A nanobody against a cyanobacterial DUF1902 protein

Our starting design is a nanobody of 116 residues, modelled against a DUF1902 domain-containing protein from Cyanophyceae. It sits with its second binding loop, CDR2, along the target's strands and an adjoining loop, while CDR3 reaches toward a helix. The structures and binding effects we will discuss all come from a prediction model, with nothing measured in a laboratory.

Here is the target: MERVVKNVSMVNPHRYKVEAFWDQDAEVWIAQSEDVAGLVTESPTLEELTLKLKQMIPELLVANHLITPNTRQSITFELTTRREEYISVA

And here is the starting nanobody: QLQLVESGGGLVQAGGSMRLSCAASGSIEDDVMGWHRQAPGKQRELVAAILGRGTSYDDSVKGRFTISRDNTKNTVYLQMNSLKVEDTAVYYCARGDPINNRQWYWGQGTQVTVSS

Folding the sequences together gives this model.
């Protein structure tokens, strides 16, 4: 009986949360994630960071034995950012 | 060639605390640094990683372990609190390749044994 098909995940691709914060001293965005173990990286722009994350996330998921290579899976991630700036009022 | 030397391991009672240190022979400021562990008969697994002020942890240690670094001493630390018997392993300091992030260069390891 193939009711296992009914138990196969019908969930959308897993959505991984990534957060990035601006490091003023280093002048880079630092990314980290509670969802992707081992994910910590940096880039000077959010655009470059996003491209880097597209490469790193699947590689880390494979290394962590959470997906298999070449699986044709769709993966999504959500990037949230924060940046604190100091403004002097003269 | 960067050298990594771990220290601080030993025997500790369950519920106890321990701090591991990893002295690097050169600058670690721009590198991804991490701690991995390997229990007998198991694959080596990531415990924690750090780059700048960013950190990452395995789910099994969140809230109990803290990775930190002192760039002036070229040293990485792992503060381990609320230790459990399943934390027993050889702990390895590791340096990630900034270009490839998949290649880790390893220290020799330090044994951590948690007794009940």
């Amino acid at each position: 009986m193939e009711r296992v098909v009914k138990n196969v995940s019908m969930v959308n691709p897993h959505r991984y949360k990534v957060e990035a914060f601006w490091d003023q001293d280093a002048e880079v965005w630092i990314a980290q994630s509670e969802d992707v173990a081992g994910l910590v990286t940096e880039s000077p722009t959010l655009e470059e960071l996003t491209l880097k994350l597209k490469q790193m996330i699947p590689e880390l998921l494979v290394a962590n034995h959470l997906i298999t290579p070449n699986t044709r899976q769709s993966i999504t991630f959500e990037l949230t950012t924060r940046r604190e700036e100091y403004i002097s009022v003269a | 060639q960067l050298q990594l030397v771990e220290s601080g391991g030993g025997l500790v009672q369950a519920g106890g605390s321990m701090r591991l240190s990893c002295a690097a022979s050169g600058s670690i400021e721009d590198d991804v640094m991490g701690w991995h562990r390997q229990a007998p008969g198991k694959q080596r697994e990531l415990v924690a990683a750090i780059l700048g002020r960013g950190t990452s942890y395995d789910d099994s240690v969140k809230g109990r372990f803290t990775i930190s670094r002192d760039n002036t001493k070229n040293t990485v630390y792992l503060q381990m609190n609320s230790l459990k018997v399943e934390d027993t392993a050889v702990y390895y300091c590791a340096r990630g390749d900034p270009i490839n992030n998949r290649q880790w260069y390893w220290g020799q390891g330090t044994q951590v044994t948690v007794s009940s």

We number each chain sequentially, without an antibody numbering scheme. In CDR2, Leu51 rests against the target's Val40, Thr41 and Glu42, and Arg53 lies on target Phe21 and forms a salt bridge with Asp23. The binder's Thr55 makes a backbone hydrogen bond to target Gln32, and its Ser56 bonds to the backbone of target Gly38 and Leu39. In CDR3, Asn101 meets target Met56, and Arg102 pairs with target Glu59. The framework adds contacts through Gln43, Leu46 and Lys62. Each step makes one mutation in the best design so far, which we call the working design, and is judged against it.

We begin with Asp30 to Arg in CDR1, where the aspartate has no stable contact with the target. Predicted affinity increases, and Arg30 joins the working design. The arginine makes no lasting contact either, so contacts do not explain the gain. A positive charge may simply suit this acidic target better.

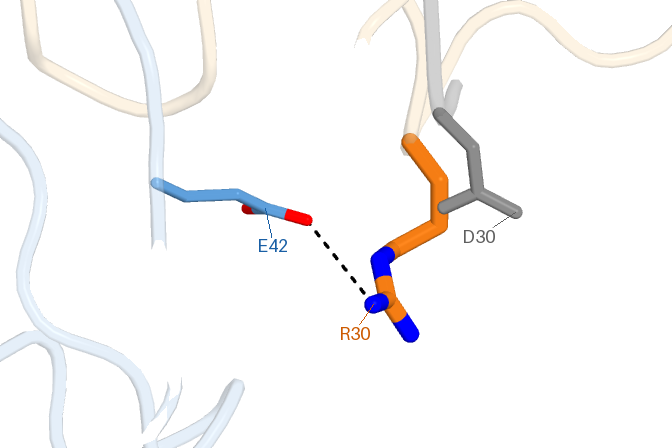
Asp30 to Arg near target Glu42, with the old side chain in gray, the new one in orange and the target in blue. These views use one predicted model apiece and draw its polar contacts as dashes; the text counts only contacts that most of the models share.

Next is Ala49 to Trp in CDR2, where the alanine just grazes target Val40. Predicted binding is much weaker, so we keep the alanine. The model cannot place this variant with confidence, probably because an indole ring needs far more room than a methyl group.

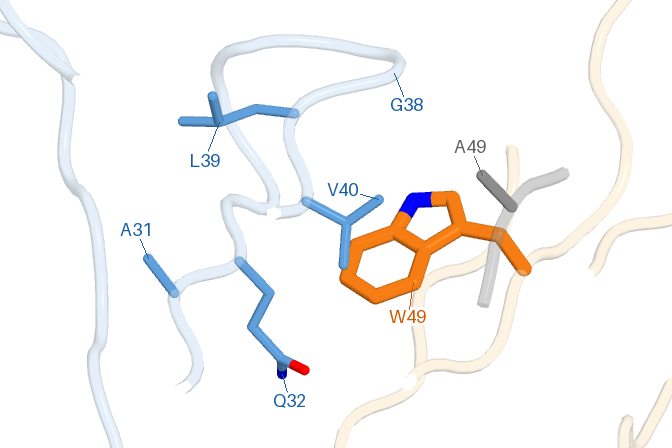
Ala49 to Trp, with target Gln32, Gly38, Leu39 and Val40.

In CDR3, we change Gln103 to Tyr. The glutamine has no regular partner on the target. Predicted affinity stays about the same, and the mutation is not kept. Tyrosine finds no partner either, which suggests that this position lies outside the interface.

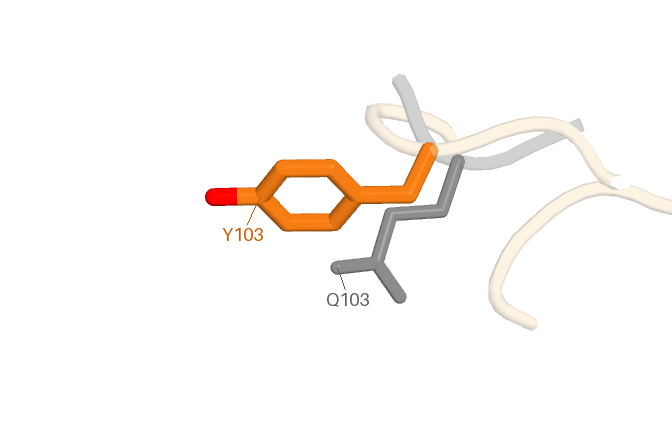
Gln103 to Tyr, with no target residue near enough to draw.

Next door comes Arg102 to Leu. Although this arginine pairs with target Glu59 in the starting design, it holds no consistent contact in the working design. The variant is more likely to bind, by the model, and we carry Leu102 forward. Leucine lies against Glu59 on the target's helix. Even glutamate has a nonpolar stretch of side chain, and a compact hydrophobic residue may settle there more readily than a long, flexible one.

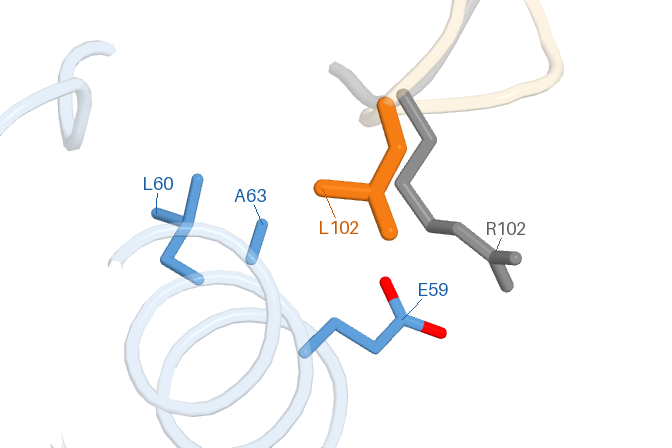
Arg102 to Leu, beside target Glu59, Leu60 and Ala63.

Back in CDR2, we take Gly54 to Ala. The glycine lightly brushes target Phe21, Ile30, Gln32 and Val40. Predicted affinity decreases, and glycine stays. Yet alanine presses against Phe21 and Gln32, and the binder's Val32 gains a contact with target Val40. Added contact need not mean a better fit: the methyl group may crowd a close approach or strain the loop.

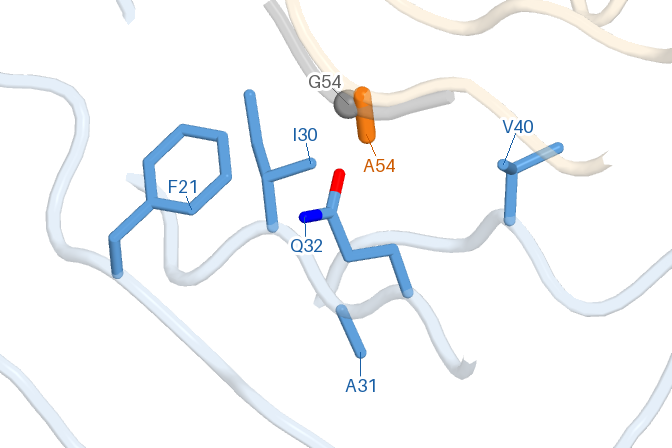
Gly54 to Ala, among target Phe21, Ile30, Gln32 and Val40.

Now consider the binder's Ser56 to Asp. The serine sits against target Gly38 and hydrogen bonds to its backbone. By the model, this variant is far less likely to bind, and we set it aside. No reliable binding arrangement emerges. A plausible reason is that a carboxylate is costly to bury and would repel nearby backbone oxygens.

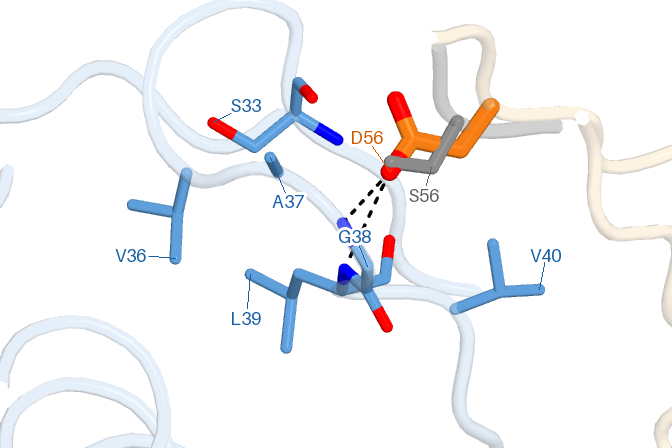
Ser56 to Asp, beside the target loop from Val36 to Val40.

We return to the binder's Gly54, with its light touch on the target around Phe21 and Gln32, and change it to Asn. Predicted affinity decreases sharply, so the working design stands. The model is unsure where the nanobody goes. Asparagine tolerates some backbone shapes typical of glycine, so its bulk may be the problem.

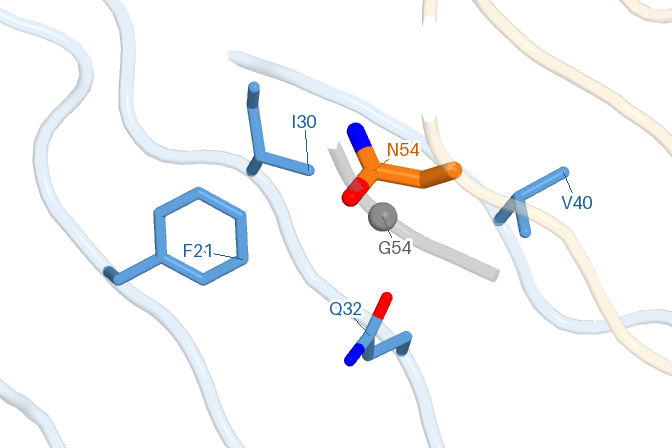
Gly54 to Asn, with target Phe21, Ile30, Gln32 and Val40.

One residue earlier in the binder is Arg53, which lies against target Phe21, and we mutate it to Asn. Predicted binding is essentially unchanged, and we stay with arginine. Asparagine leans on the same ring, suggesting that neither arginine's length nor its charge is essential here.

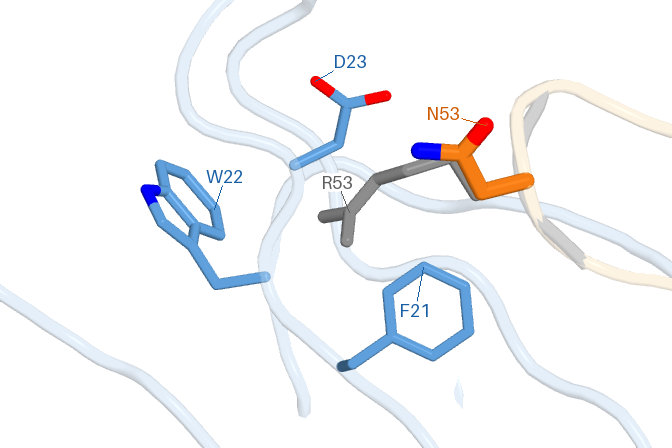
Arg53 to Asn, beside target Phe21, Trp22 and Asp23.

What about the binder's Gly54 to Arg? Again we replace the glycine that skims target Phe21, Ile30, Gln32 and Val40. Predicted binding is far weaker, and the mutation is dropped. There is no dependable model of the complex, and presumably the long, charged side chain has nowhere to go.

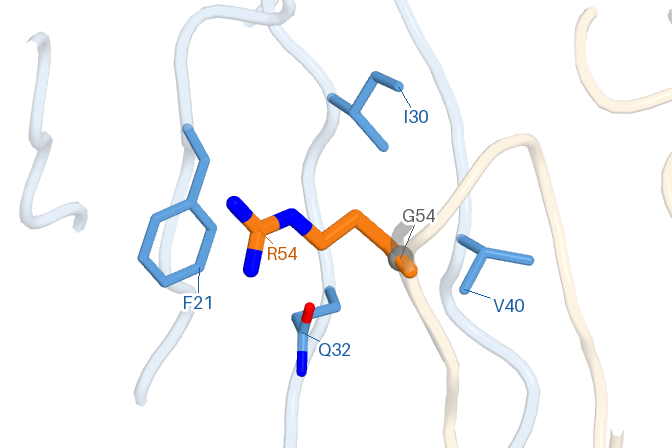
Gly54 to Arg, with target Phe21, Ile30, Gln32 and Val40.

In CDR3, we try Leu102 to Tyr, replacing the leucine that rests on target Glu59. This variant is less likely to bind, by the model, so leucine remains. Tyrosine contacts target Met56 and Leu60 instead, while the binder's Asn101 loses its contact with Met56. The larger ring may be taking space from its neighbor.

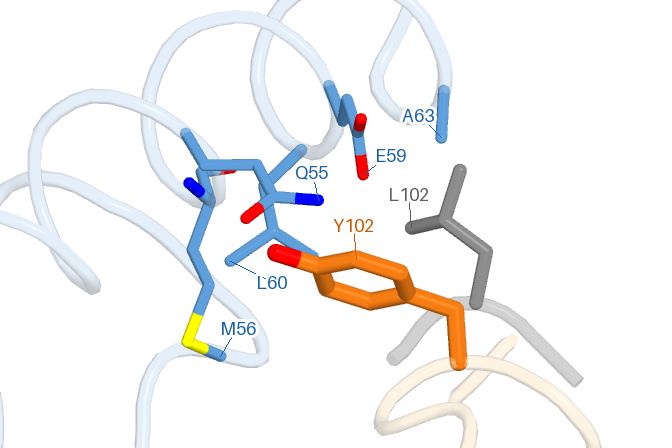
Leu102 to Tyr, along target Met56, Glu59, Leu60 and Ala63.

The next step is Gly54 to Tyr in CDR2, where glycine makes only glancing contact with target Phe21 and the residues around it. We see a large decrease in predicted affinity and keep glycine. Tyrosine packs against target Phe21, Ile30 and Gln32 and hydrogen bonds to Asp23. The binder's Gln43 and Leu102 also pick up packing with target His65 and Met56, respectively, but its Arg53 loses Phe21. The ring seems to fit only by disturbing its surroundings.

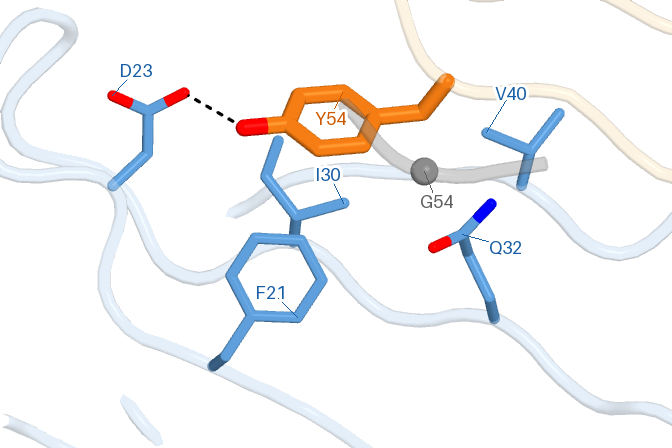
Gly54 to Tyr, with target Phe21, Asp23, Ile30, Gln32 and Val40.

Now we change the binder's Leu51 to Asp. Leucine lies across target Val40, Thr41 and Glu42. Predicted binding becomes much weaker, and we retain leucine. The nanobody docks differently, with aspartate touching target Gly38 and hydrogen bonding to its backbone. The original fit probably suffers from losing nonpolar packing and bringing a negative charge near Glu42.

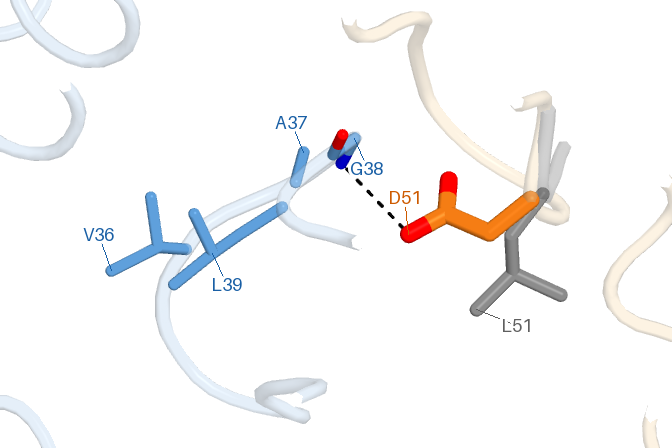
Leu51 to Asp beside target Val36 to Leu39, with the old binder laid onto the new pose.

Beside it in CDR2, we take Ile50 to Trp. The isoleucine has only marginal contact with target Val40. The model rates this variant far less likely to bind, and it is not kept. It yields no convincing placement. Isoleucine may help support the shape of CDR2, though its contacts alone do not establish that.

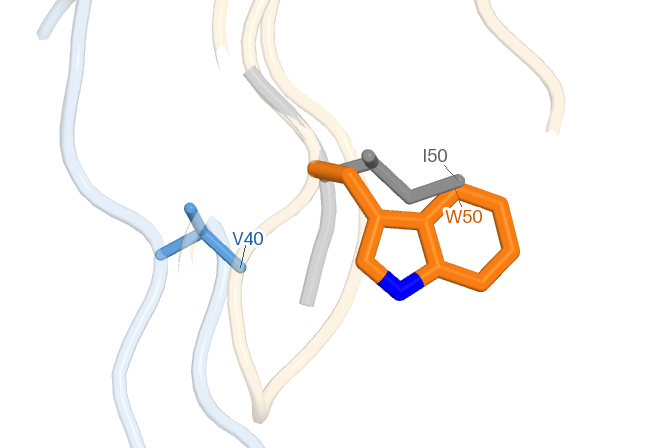
Ile50 to Trp near target Val40, with the variant laid onto the earlier design's pose.

Then comes the binder's Ser56 to Ile, at the serine that hydrogen bonds to the backbone of target Gly38. Predicted affinity decreases steeply, so serine stays. The position of the nanobody becomes uncertain. Taken with aspartate, this suggests that the site needs a small, neutral side chain that can donate a hydrogen bond.

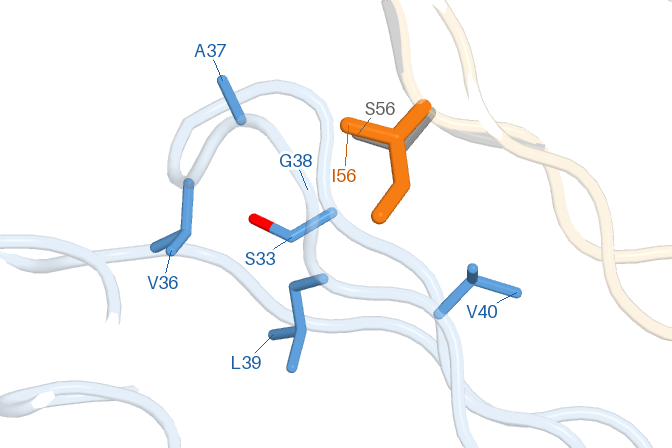
Ser56 to Ile beside target Val36 to Val40, with the variant laid onto the earlier design's pose.

We next try the binder's Gly54 to Ser, where glycine just reaches target Phe21, Ile30, Gln32 and Val40. Predicted binding is much weaker, and the working design is unchanged. The model offers no trustworthy complex. Even a small side chain appears to be too much, and burying a hydroxyl may explain why serine fares worse than alanine.

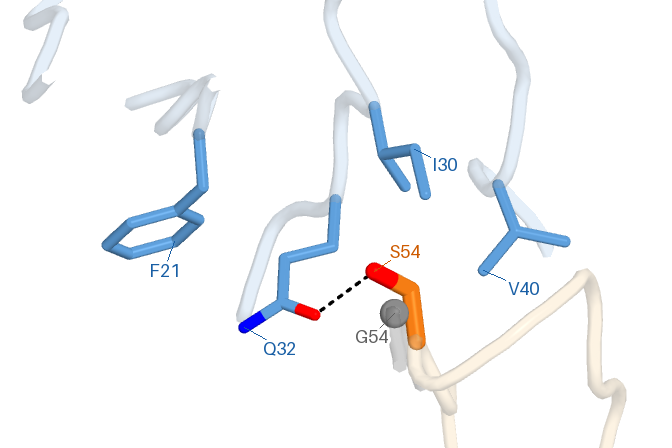
Gly54 to Ser, among target Phe21, Ile30, Gln32 and Val40.

Now take the binder's Leu51 to Tyr, replacing the leucine that covers target Val40 through Glu42. This variant is much less likely to bind, by the model, and we discard it. No clear docking is found. With aspartate also disfavored, the patch seems to prefer leucine's size and shape as well as its nonpolar character.

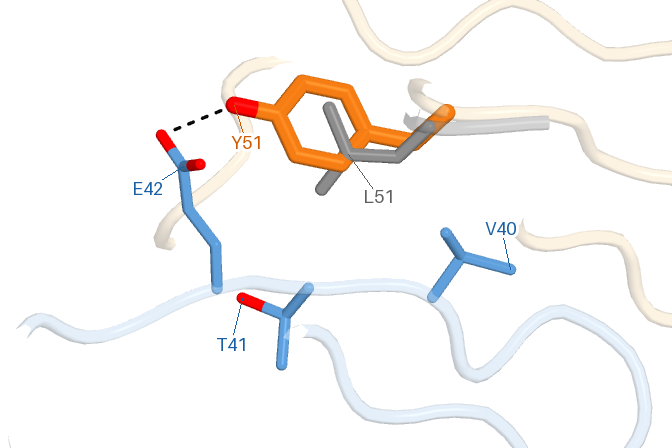
Leu51 to Tyr, with target Val40, Thr41 and Glu42.

Ala49 to Trp comes up again, now in a binder carrying Leu102. The alanine still only brushes target Val40. Predicted affinity again decreases greatly, and alanine stays. The complex is as uncertain as before, consistent with local crowding that a change in CDR3 does not relieve.

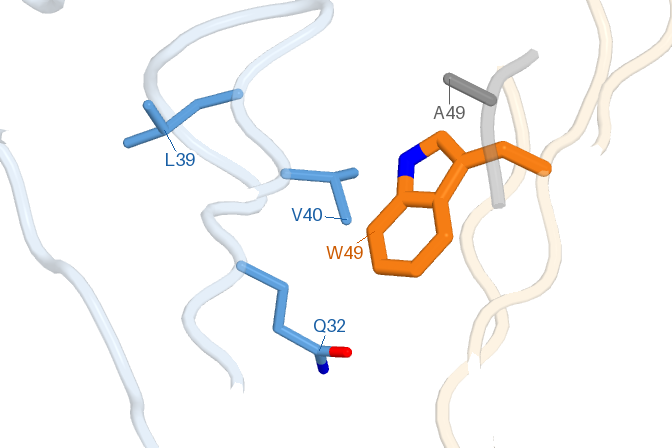
Ala49 to Trp, with target Gln32, Leu39 and Val40.

In CDR3, we change Leu102 to Lys, at the leucine lying against target Glu59. Predicted binding is weaker, so we keep leucine. Lysine does form a salt bridge with Glu59. An exposed ion pair competes with water, however, and may be worth less than the packing it replaces.

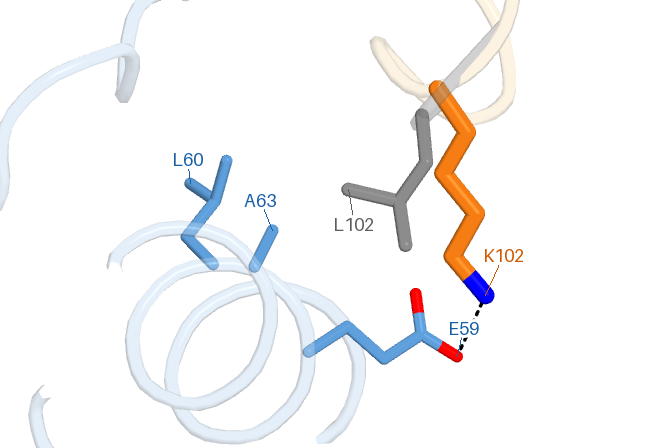
Leu102 to Lys, beside target Glu59, Leu60 and Ala63.

Elsewhere in CDR3, we take Ile99 to Asp. The isoleucine has no persistent contact with the target. Predicted affinity increases, and Asp99 enters the working design. Aspartate lies against target Lys52 and forms a salt bridge with it. The binder's Pro98 gains backbone hydrogen bonds to target Thr41 and Lys52, and its Val32 now meets target Val40. This charge pair probably helps by seating the loop so that its neighbors can engage too.

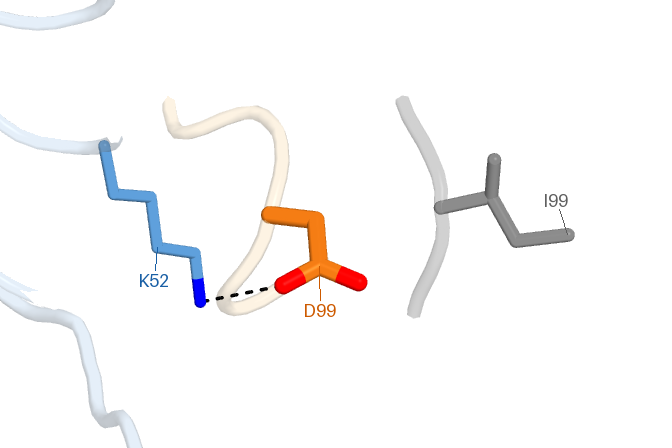
Ile99 to Asp beside target Lys52, with the old binder laid onto the new pose.

That brings us to the top-ranked design of the series. It combines Asp30 to Arg, Arg102 to Leu and Ile99 to Asp, and its predicted binding is far stronger than that of the start.

Its sequence is: QLQLVESGGGLVQAGGSMRLSCAASGSIERDVMGWHRQAPGKQRELVAAILGRGTSYDDSVKGRFTISRDNTKNTVYLQMNSLKVEDTAVYYCARGDPDNNLQWYWGQGTQVTVSS

The model is confident about this interface. CDR2 still lies along the target's strands and loop, and in CDR1 Arg30 now touches target Ala26. In CDR3, Asn101 hydrogen bonds to the backbone of target Val40 and rests on Met56 and Leu60, while the binder's Leu102 sits against target Leu60 and Ala63.

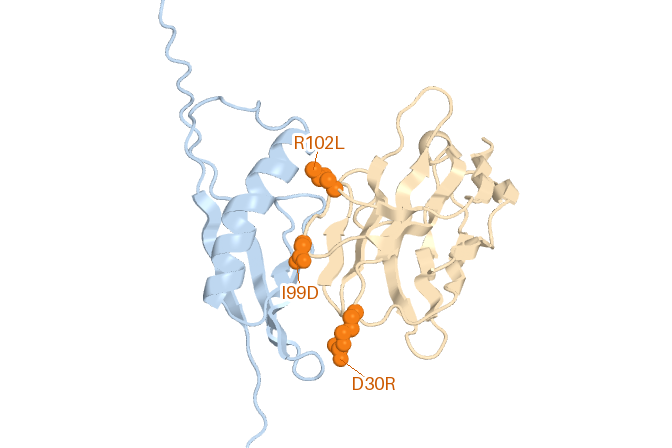
The whole final complex, with the target in pale blue, the binder in pale orange and the side chains that differ from the start as orange spheres.

So what does this target want from a binder? The predictions favor a close-fitting CDR2, with leucine at 51 over target Val40 to Glu42, glycine at 54 beside target Phe21 and Gln32, and serine at 56 to bond with the backbone of target Gly38. In CDR3, they favor an acidic residue at 99 facing target Lys52, and a medium-sized aliphatic residue at 102 against the helix, in preference to arginine, lysine or tyrosine. They also prefer arginine to aspartate at binder position 30, while asparagine at 53 and tyrosine at 103 make little difference.

The predictions argue against every side chain tried at binder position 54, tryptophan at 49 or 50, aspartate or tyrosine at 51, and aspartate or isoleucine at 56. They favor leaving that snug CDR2 surface intact and matching CDR3 to the charge and shape of the target's helix.